# Editing a helical minibinder against a pyridoxamine 5'-phosphate oxidase domain

The surface that the binder covers combines a hydrophobic patch, formed by aromatic and aliphatic side chains, with a long loop and a nearby arginine. It belongs to a pyridoxamine 5'-phosphate oxidase N-terminal domain-containing protein, and the binder is an 80-residue minibinder of three helices.

Target sequence: MELPELAKTLLAGKNFATIATLMPSGAPQASVIWIDAEGDTIVFNTAEGRIKPNNMRRDARVAITVHNAENPYQQAMIQGHVTEMVHEGAEEHIDAMAKKYMGVDSYPFRQEGEQRVIVRIVADKVGLMDP

Starting binder sequence: MDEEELEEEEQARRIRMAVQMQMNELREVGEADGKDARPRAEKAIKAVEKFLEENPGLPPAARRILEEFIELLRWLIRRR

Here is the predicted structure of the unmutated complex.
Amino acid sequence: MELPELAKTLLAGKNFATIATLMPSGAPQASVIWIDAEGDTIVFNTAEGRIKPNNMRRDARVAITVHNAENPYQQAMIQGHVTEMVHEGAEEHIDAMAKKYMGVDSYPFRQEGEQRVIVRIVADKVGLMDP
Amino acid sequence: MDEEELEEEEQARRIRMAVQMQMNELREVGEADGKDARPRAEKAIKAVEKFLEENPGLPPAARRILEEFIELLRWLIRRR
Repeated sequence: MELPELAKTLLAGKNFATIATLMPSGAPQASVIWIDAEGDTIVFNTAEGRIKPNNMRRDARVAITVHNAENPYQQAMIQGHVTEMVHEGAEEHIDAMAKKYMGVDSYPFRQEGEQRVIVRIVADKVGLMDP
Repeated sequence: MDEEELEEEEQARRIRMAVQMQMNELREVGEADGKDARPRAEKAIKAVEKFLEENPGLPPAARRILEEFIELLRWLIRRR
């Protein structure tokens, strides 16, 4: 579905998001991420060998919350599914995310041998809180 | 305070927050796997050292935060 404008604004800002993925048992697993929007597509970056990419390949369903860091009552609550997980461009993408969130030109925590992954998500349902 | 000083202070704050997230991530991976976190901490040190070498123009406050992170990781690796 298309993203409401508030959701796009929150995703494009320097706000931390929480993403929930499903473990093999079906239990939810949640973690904090850097996030962005590409039009109506939700995007973030992770690395191979971690819990989130393994979960998302097995079960594409995710839930995301993001709130305005300056006004936490302004929020988006998103149910969606992963549509794409790609390595091409992922090194440049994590550098861009570091620029957005840290104000530096390259990602400081890139480990040797690590393979970055761009994750793209389409929203299925969006709730908003906008006081 | 002039605009340049304000921007550098905001950058330092954001870098400190990112360092804290990295510490939490290292702790979570070690706990989930039940494995020694030292190899991941060693890789983190190398990554930040490389970044500092490649970014000589980084403002002093930001550089200091990353150097402190390296020293904390070194201390944690050496603990018994």

On the binder's first helix, I15, M17, A18 and M21 cover the patch formed by target F16, V32, W34 and M102, while binder Q11, Q22 and E25 make polar contacts around it. The second helix lies along the target loop from V104 to Q111, and all three helices meet target F109.

All structures and outcomes described here come from computational prediction, not measurement, and real binding may differ. Each mutant carries one edit to the binder and is compared with the parent sequence, meaning the best design up to that point.

## 1. Mutant F69Y

F69, on the binder's third helix, rests against target F109. Predicted binding strength for the F69Y mutant seems level with that of the parent sequence, which is retained. Tyrosine keeps the contact with F109, and binder E25 now also packs against target R50. The aromatic ring appears to serve equally well with or without a hydroxyl group.

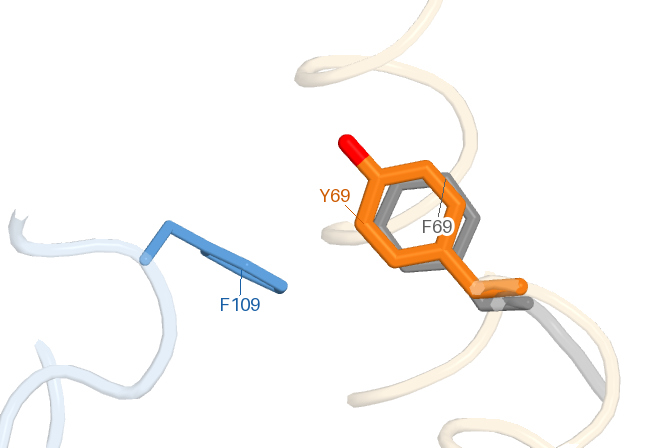
F69Y beside target F109, with the old side chain in gray, the new one in orange and the target in blue. Each close-up shows one of several predicted models, with close polar atoms joined by dashes; only those that persist from model to model count as bonds in the text.

## 2. Mutant A32S

Binder A32 lies on the first helix and makes no lasting contact with the target. A32S likely leaves modelled complex formation unaffected, and it is not carried forward. Serine also stays clear of the target, so a neutral result is plausible for so small a change.

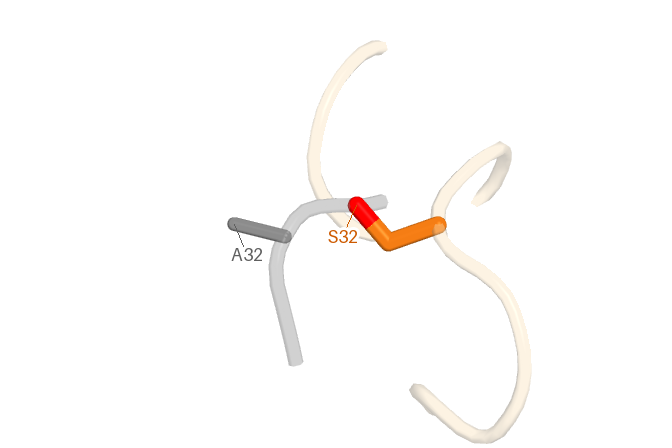
A32S, with the old binder laid onto the new pose and no target residue near enough to draw.

## 3. Mutant A44G

A44, on the binder's second helix, only grazes target Q111. In silico, the A44G mutant's predicted affinity improves over that of the parent sequence, and the edit is kept. Glycine has the same marginal contact with Q111, so the contacts do not explain the gain. Glycine usually costs a helix some stability, but removing the methyl group may give the target loop more room.

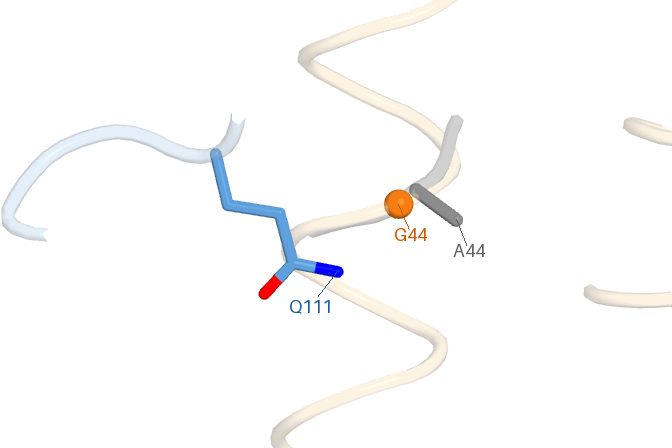
A44G next to target Q111.

## 4. Mutant E25Q

E25, on the binder's first helix, forms a salt bridge with target R50. Computed binding strength for the E25Q mutant seems to match that of the parent sequence, so glutamate stays. Glutamine forms a hydrogen bond to R50 in place of the salt bridge. This suggests that a polar partner of similar length can satisfy the arginine without a negative charge.

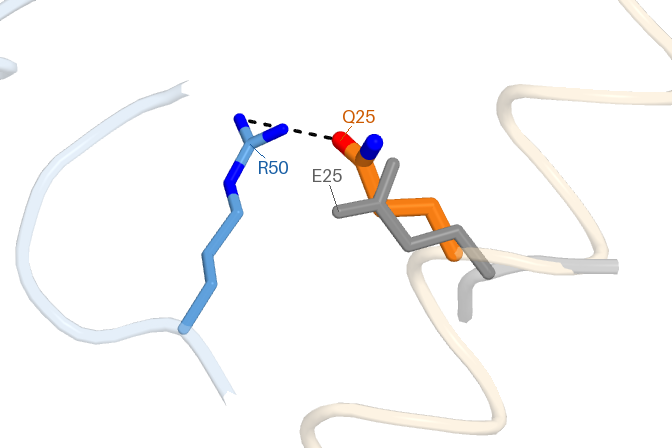
E25Q with target R50.

## 5. Mutant E25L

E25L replaces the same partner of target R50 with a branched hydrocarbon. The edit is predicted to strongly disfavor complex formation and is discarded. The mutant cannot be placed reliably on the target, so its contacts are unknown. Since glutamine is tolerated, the likely problem is the loss of hydrogen bonding to the arginine more than the loss of charge.

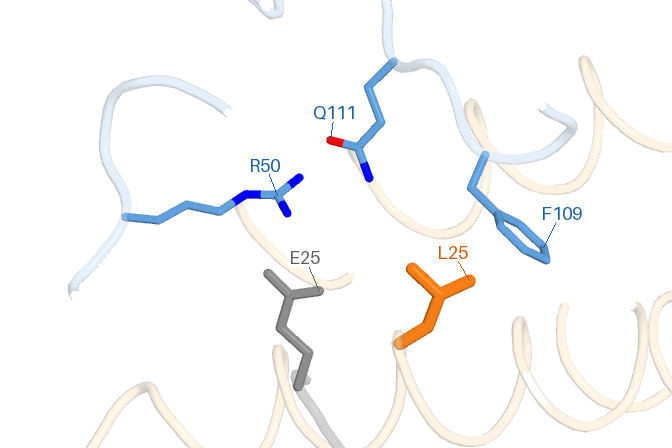
The E25L mutant laid onto the earlier design's pose, with target R50, F109 and Q111.

## 6. Mutant A47M

A47, on the binder's second helix, sits against target F109 and R110. The A47M mutant's computed affinity declines sharply relative to the parent sequence, and alanine is retained.

Methionine still touches F109 but no longer R110, and the binder shifts on the target. Binder Q11 loses its hydrogen bond to the backbone of target G103. Binder Q22 trades its packing on F109 for hydrogen bonds to that residue's backbone and to target E114. Binder A18 reaches target W34, and binder R40 moves away from target R50. The longer side chain probably does not fit the space that alanine occupies, and the new contacts appear not to repay the displacement.

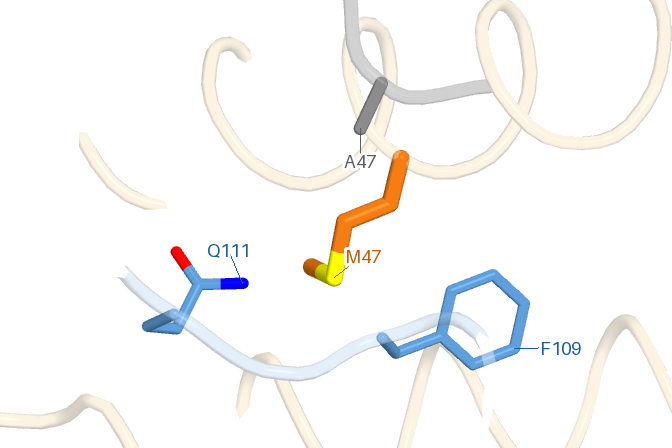
A47M near target F109 and Q111, with the old binder laid onto the new pose.

## 7. Mutant Q22K

Q22, on the binder's first helix, hydrogen bonds to target Y107 and lies against target F109. Predicted binding strength for the Q22K mutant seems about equal to that of the parent sequence, and the edit is not adopted. Lysine keeps the F109 contact, loses the hydrogen bond and brings a positive charge near target R50. A flexible chain with a polar tip apparently suffices, even without the bond to Y107.

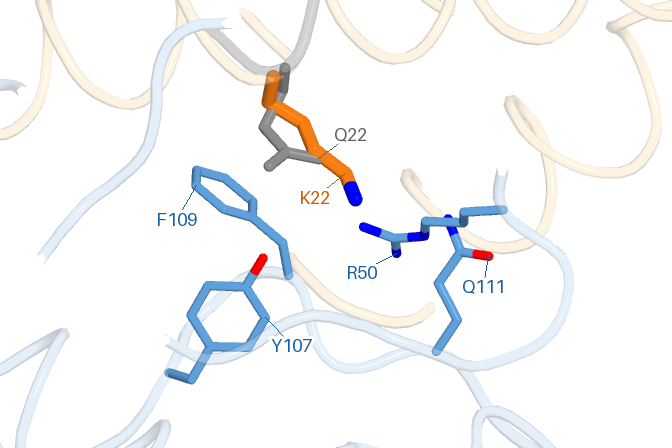
Q22K among target R50, Y107, F109 and Q111.

## 8. Mutant D36K

D36, on the binder's second helix, has no persistent partner on the target. D36K likely favors complex formation in the model, and it joins A44G in the parent sequence. Lysine finds no steady partner either, so direct contacts cannot account for the result. The charge reversal may act through longer-range electrostatics or through the binder's own fold.

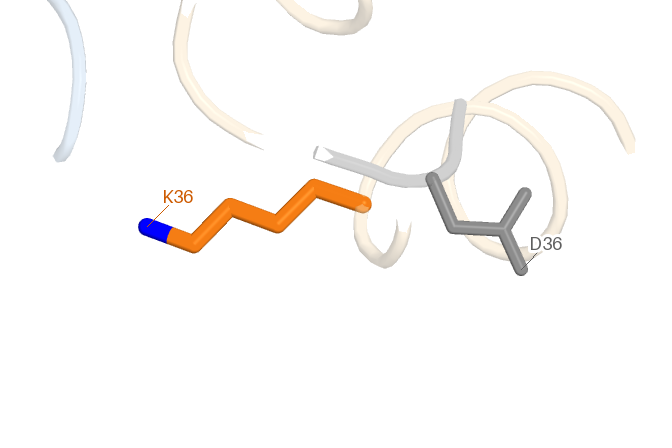
D36K, with the old binder laid onto the new pose and no target residue close enough to show.

## 9. Mutant L66I

L66, on the binder's third helix, is among the side chains surrounding target F109. In silico, the L66I mutant's predicted affinity falls below that of the parent sequence, so leucine stays. Isoleucine makes no steady contact with the target. The two residues are isomers, but isoleucine branches closer to the backbone and probably cannot present its bulk to the ring in the same way.

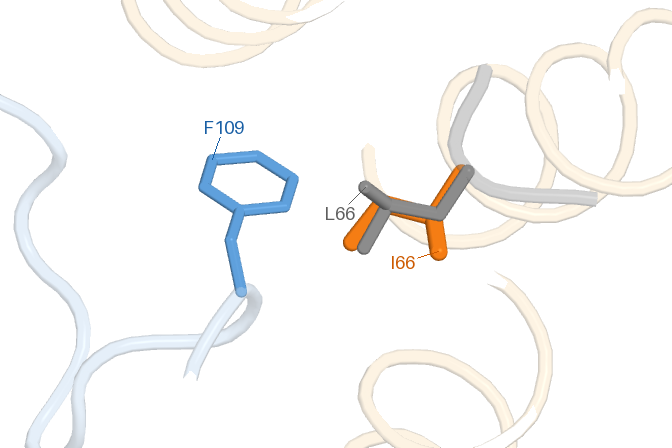
L66I with target F109.

## 10. Mutant K43H

K43, on the binder's second helix, lies against target Q111. Modelled binding strength for the K43H mutant seems lower than for the parent sequence, and the edit is dropped. Histidine still touches Q111, but a contact between binder V19 and target F109 disappears. A rigid ring may adapt to the loop less readily than lysine does, disturbing the packing nearby.

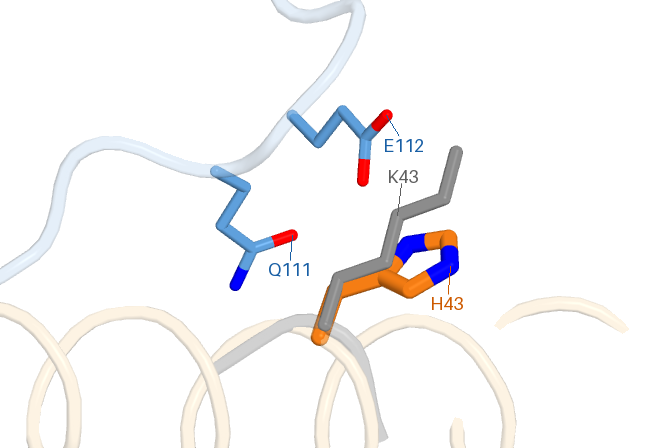
K43H beside target Q111 and E112.

## 11. Mutant K43G

K43G removes the same side chain from its place against target Q111. The edit is expected to leave complex formation essentially unaffected, and the parent sequence stands. Glycine hardly reaches Q111, which implies that the lysine's packing contributes little. Histidine's penalty therefore seems to come from adding a ring more than from losing lysine.

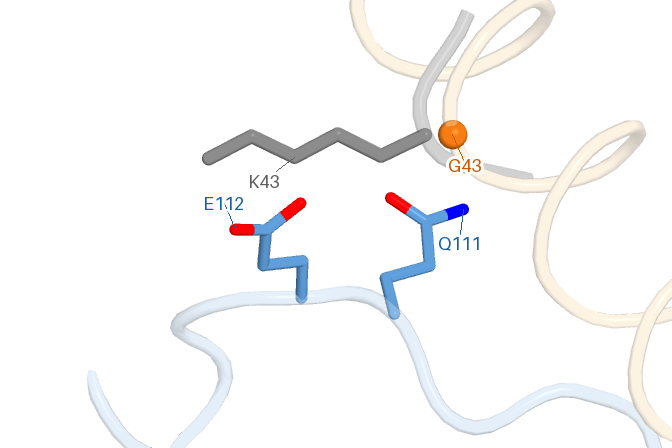
K43G beside target Q111 and E112.

## 12. Mutant Q22V

Q22V puts a short, nonpolar side chain where binder Q22 meets target Y107 and F109. The mutant's computed affinity drops far below that of the parent sequence, and glutamine is kept. No dependable bound arrangement emerges from which to read contacts. Valine lacks the reach and polar tip shared by glutamine and lysine, and it is less suited to a helix; any of these could contribute.

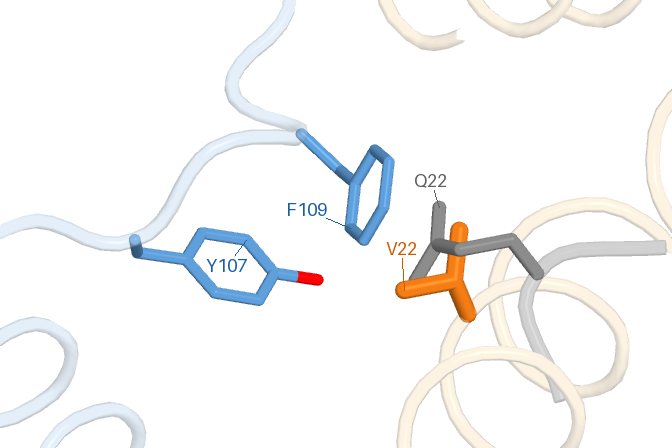
Q22V with target Y107 and F109.

## 13. Mutant Q11Y

Q11, on the binder's first helix, hydrogen bonds to the backbone of target G103. Predicted binding for the Q11Y mutant seems weaker than for the parent sequence, and the edit is set aside. Tyrosine leans on G103 without forming the hydrogen bond, and binder V19 loses contact with target F109. An exposed stretch of backbone is probably better served by a well-placed amide than by a bulky ring.

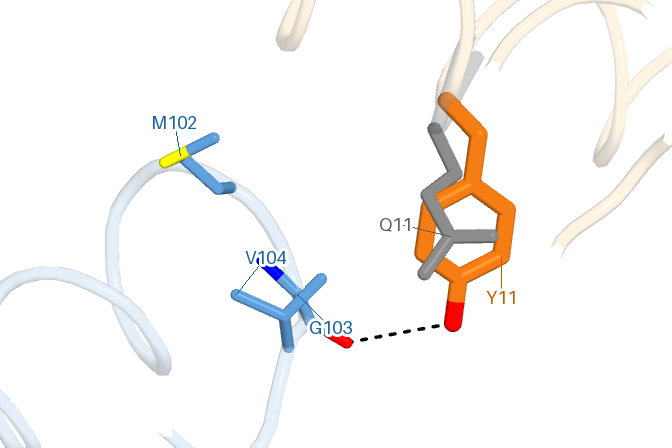
Q11Y near target M102, G103 and V104.

## 14. Mutant R40N

In the parent sequence, R40 on the second helix packs against target Q111 and makes a backbone hydrogen bond to it. It also forms a salt bridge with target E114, while lying close to the like charge of target R50. R40N likely disfavors modelled complex formation and is not retained. Asparagine keeps only the backbone hydrogen bond. Relief from repulsion apparently fails to make up for the lost packing and salt bridge.

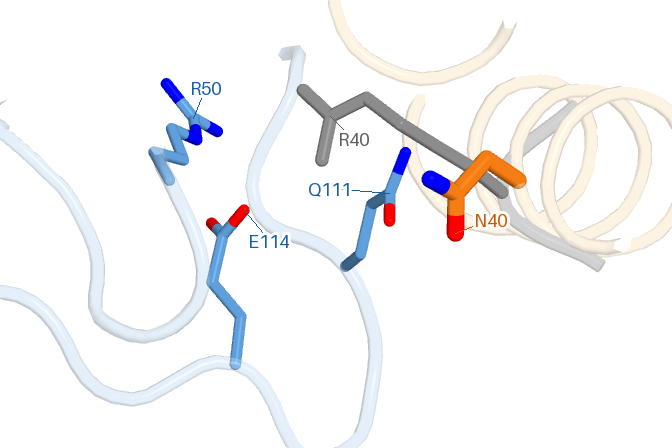
R40N with target R50, Q111 and E114.

## 15. Mutant Q22L

Q22L exchanges the glutamine that contacts target Y107 and F109 for a hydrophobic residue of similar size. In silico, the mutant's predicted affinity declines steeply relative to the parent sequence, and the edit is rejected. As with valine, the binder's placement is too uncertain to interpret. Leucine suits helices well, so poor helix formation is an unlikely common cause. Taken with lysine, these results suggest that position 22 needs a long, flexible side chain with a polar end.

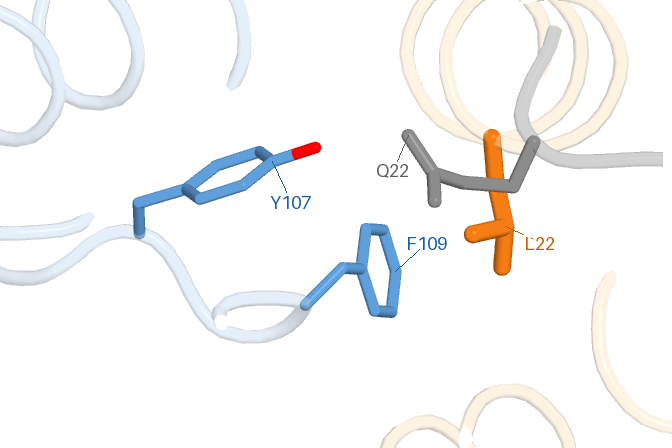
Q22L with target Y107 and F109.

## 16. Mutant K43Y

K43Y places a large aromatic group where binder K43 touches target Q111. Computed binding strength for this mutant seems lower than for the parent sequence, so lysine remains. Tyrosine contacts target E112 as well as Q111, yet the wider contact brings no benefit. With histidine also unfavorable and glycine tolerated, rigid bulk appears to be the liability beside this part of the loop.

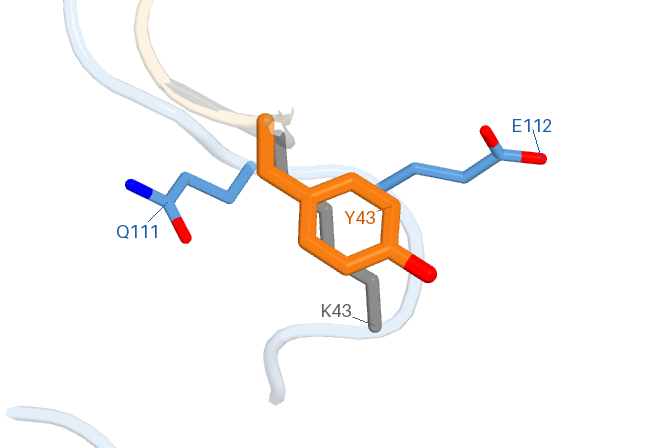
K43Y beside target Q111 and E112.

## 17. Mutant R40F

R40F replaces the binder arginine that lies against target Q111, pairs with target E114 and sits near target R50. The edit is predicted to favor complex formation, and it enters the parent sequence alongside A44G and D36K.

Phenylalanine preserves both the packing and the backbone hydrogen bond with Q111, and it also rests against R50. The salt bridge is gone, as is the hydrogen bond from binder Q22 to target Y107. Asparagine likewise removes the charge but fares worse, so the gain probably depends on the ring filling this space. Aromatic rings often associate well with arginine, and here one may turn a repulsive neighbor into a useful partner.

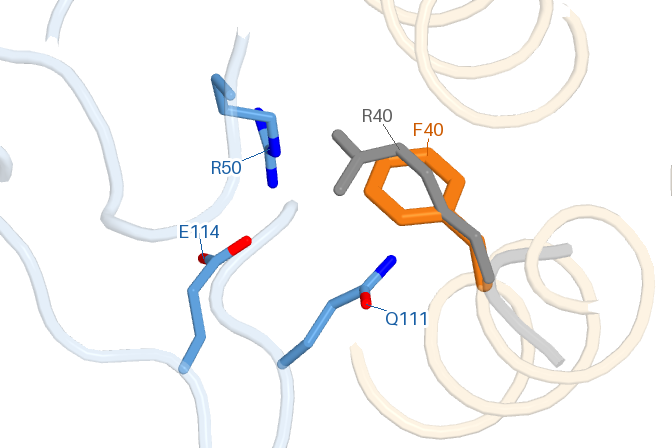
R40F with target R50, Q111 and E114.

## 18. Mutant G44R

Binder G44, introduced in mutant 3, makes only glancing contact with target Q111. The G44R mutant's modelled affinity declines relative to the parent sequence, and glycine stays. Arginine packs against target F109 and Q111, hydrogen bonding to the backbone of F109 and to Q111. However, it brings positive charge near target R50, and binder F40 loses its backbone hydrogen bond to Q111. Crowding and repulsion probably outweigh the added contacts, in keeping with the earlier preference for glycine over alanine.

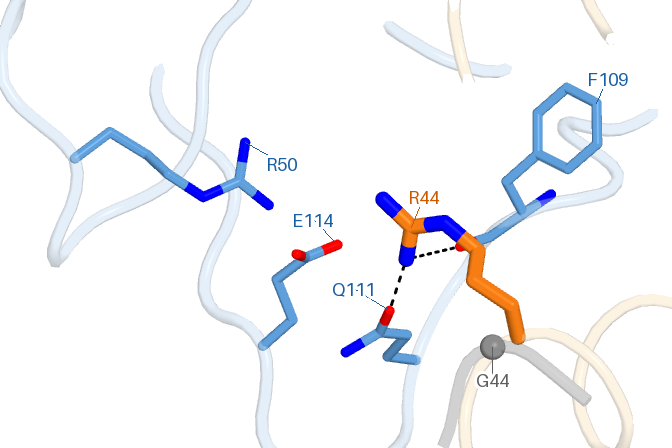
G44R among target R50, F109, Q111 and E114.

## 19. Mutant E25W

E25W substitutes a broad aromatic ring for the glutamate that pairs with target R50. Predicted binding strength for the mutant seems lower than for the parent sequence, and the edit is not kept. Tryptophan lies against R50, but the salt bridge is lost and binder F40 no longer contacts that arginine, although binder Q22 regains its hydrogen bond to target Y107. The two rings may compete for R50. Aromatic contact could explain why the penalty is milder than with leucine, though the parent sequences differ.

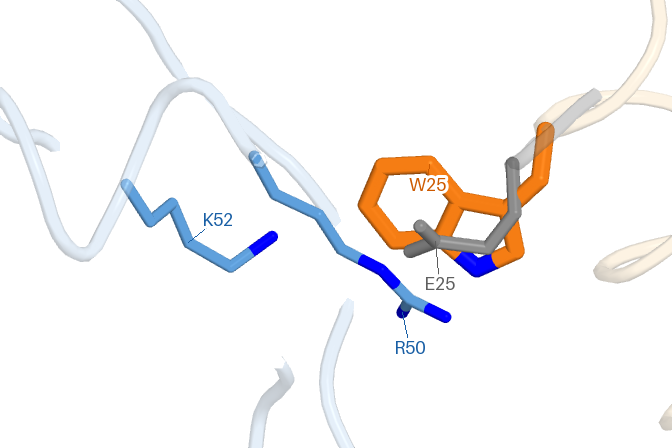
E25W near target R50 and K52.

## The resulting design

The best design overall is mutant 17, which carries D36K, R40F and A44G. It is predicted to bind far better than the starting design, and its interface is modelled with confidence.

Final binder sequence: MDEEELEEEEQARRIRMAVQMQMNELREVGEADGKKARPFAEKGIKAVEKFLEENPGLPPAARRILEEFIELLRWLIRRR

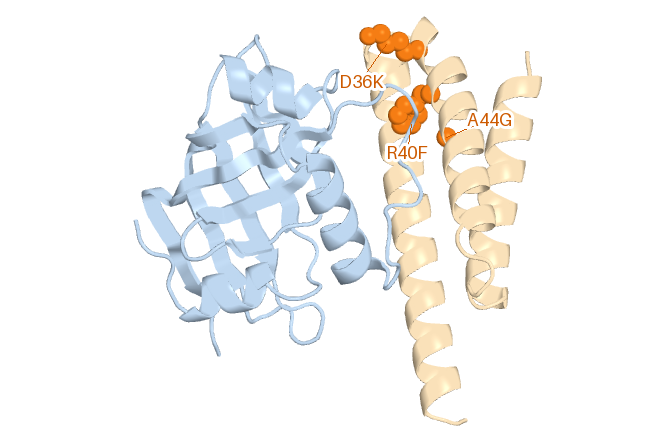
The whole final complex, with the target in pale blue, the binder in pale orange and the side chains that differ from the start as orange spheres.

## What this target wants from a binder

The predictions favor a close-fitting enclosure for target F109, built from binder A18, Q22, A47, V48, L66 and F69. Within it they prefer alanine to methionine at 47 and leucine to isoleucine at 66, and they accept phenylalanine or tyrosine at 69. Position 22 does best with a long, polar-tipped side chain such as glutamine or lysine. Binder I15, M17 and M21 cover the hydrophobic patch, R14 meets target Y101, and F51 meets target V104 and P108, although no edit tests these positions.

Around target R50, the predictions favor glutamate or glutamine at binder position 25 together with phenylalanine at 40. Along the target loop, they favor a hydrogen-bonding glutamine at binder position 11, glycine at 44, and either lysine or glycine at 43. Lysine at 36 is also favored, for reasons the contacts do not reveal.

The edits to avoid most, by prediction, are valine or leucine at 22, leucine at 25 and methionine at 47. Rings at 11, 25 or 43, asparagine at 40 and arginine at 44 are also disfavored. Added bulk is expected to help only where it suits the neighboring target residues and leaves the fit against the loop intact.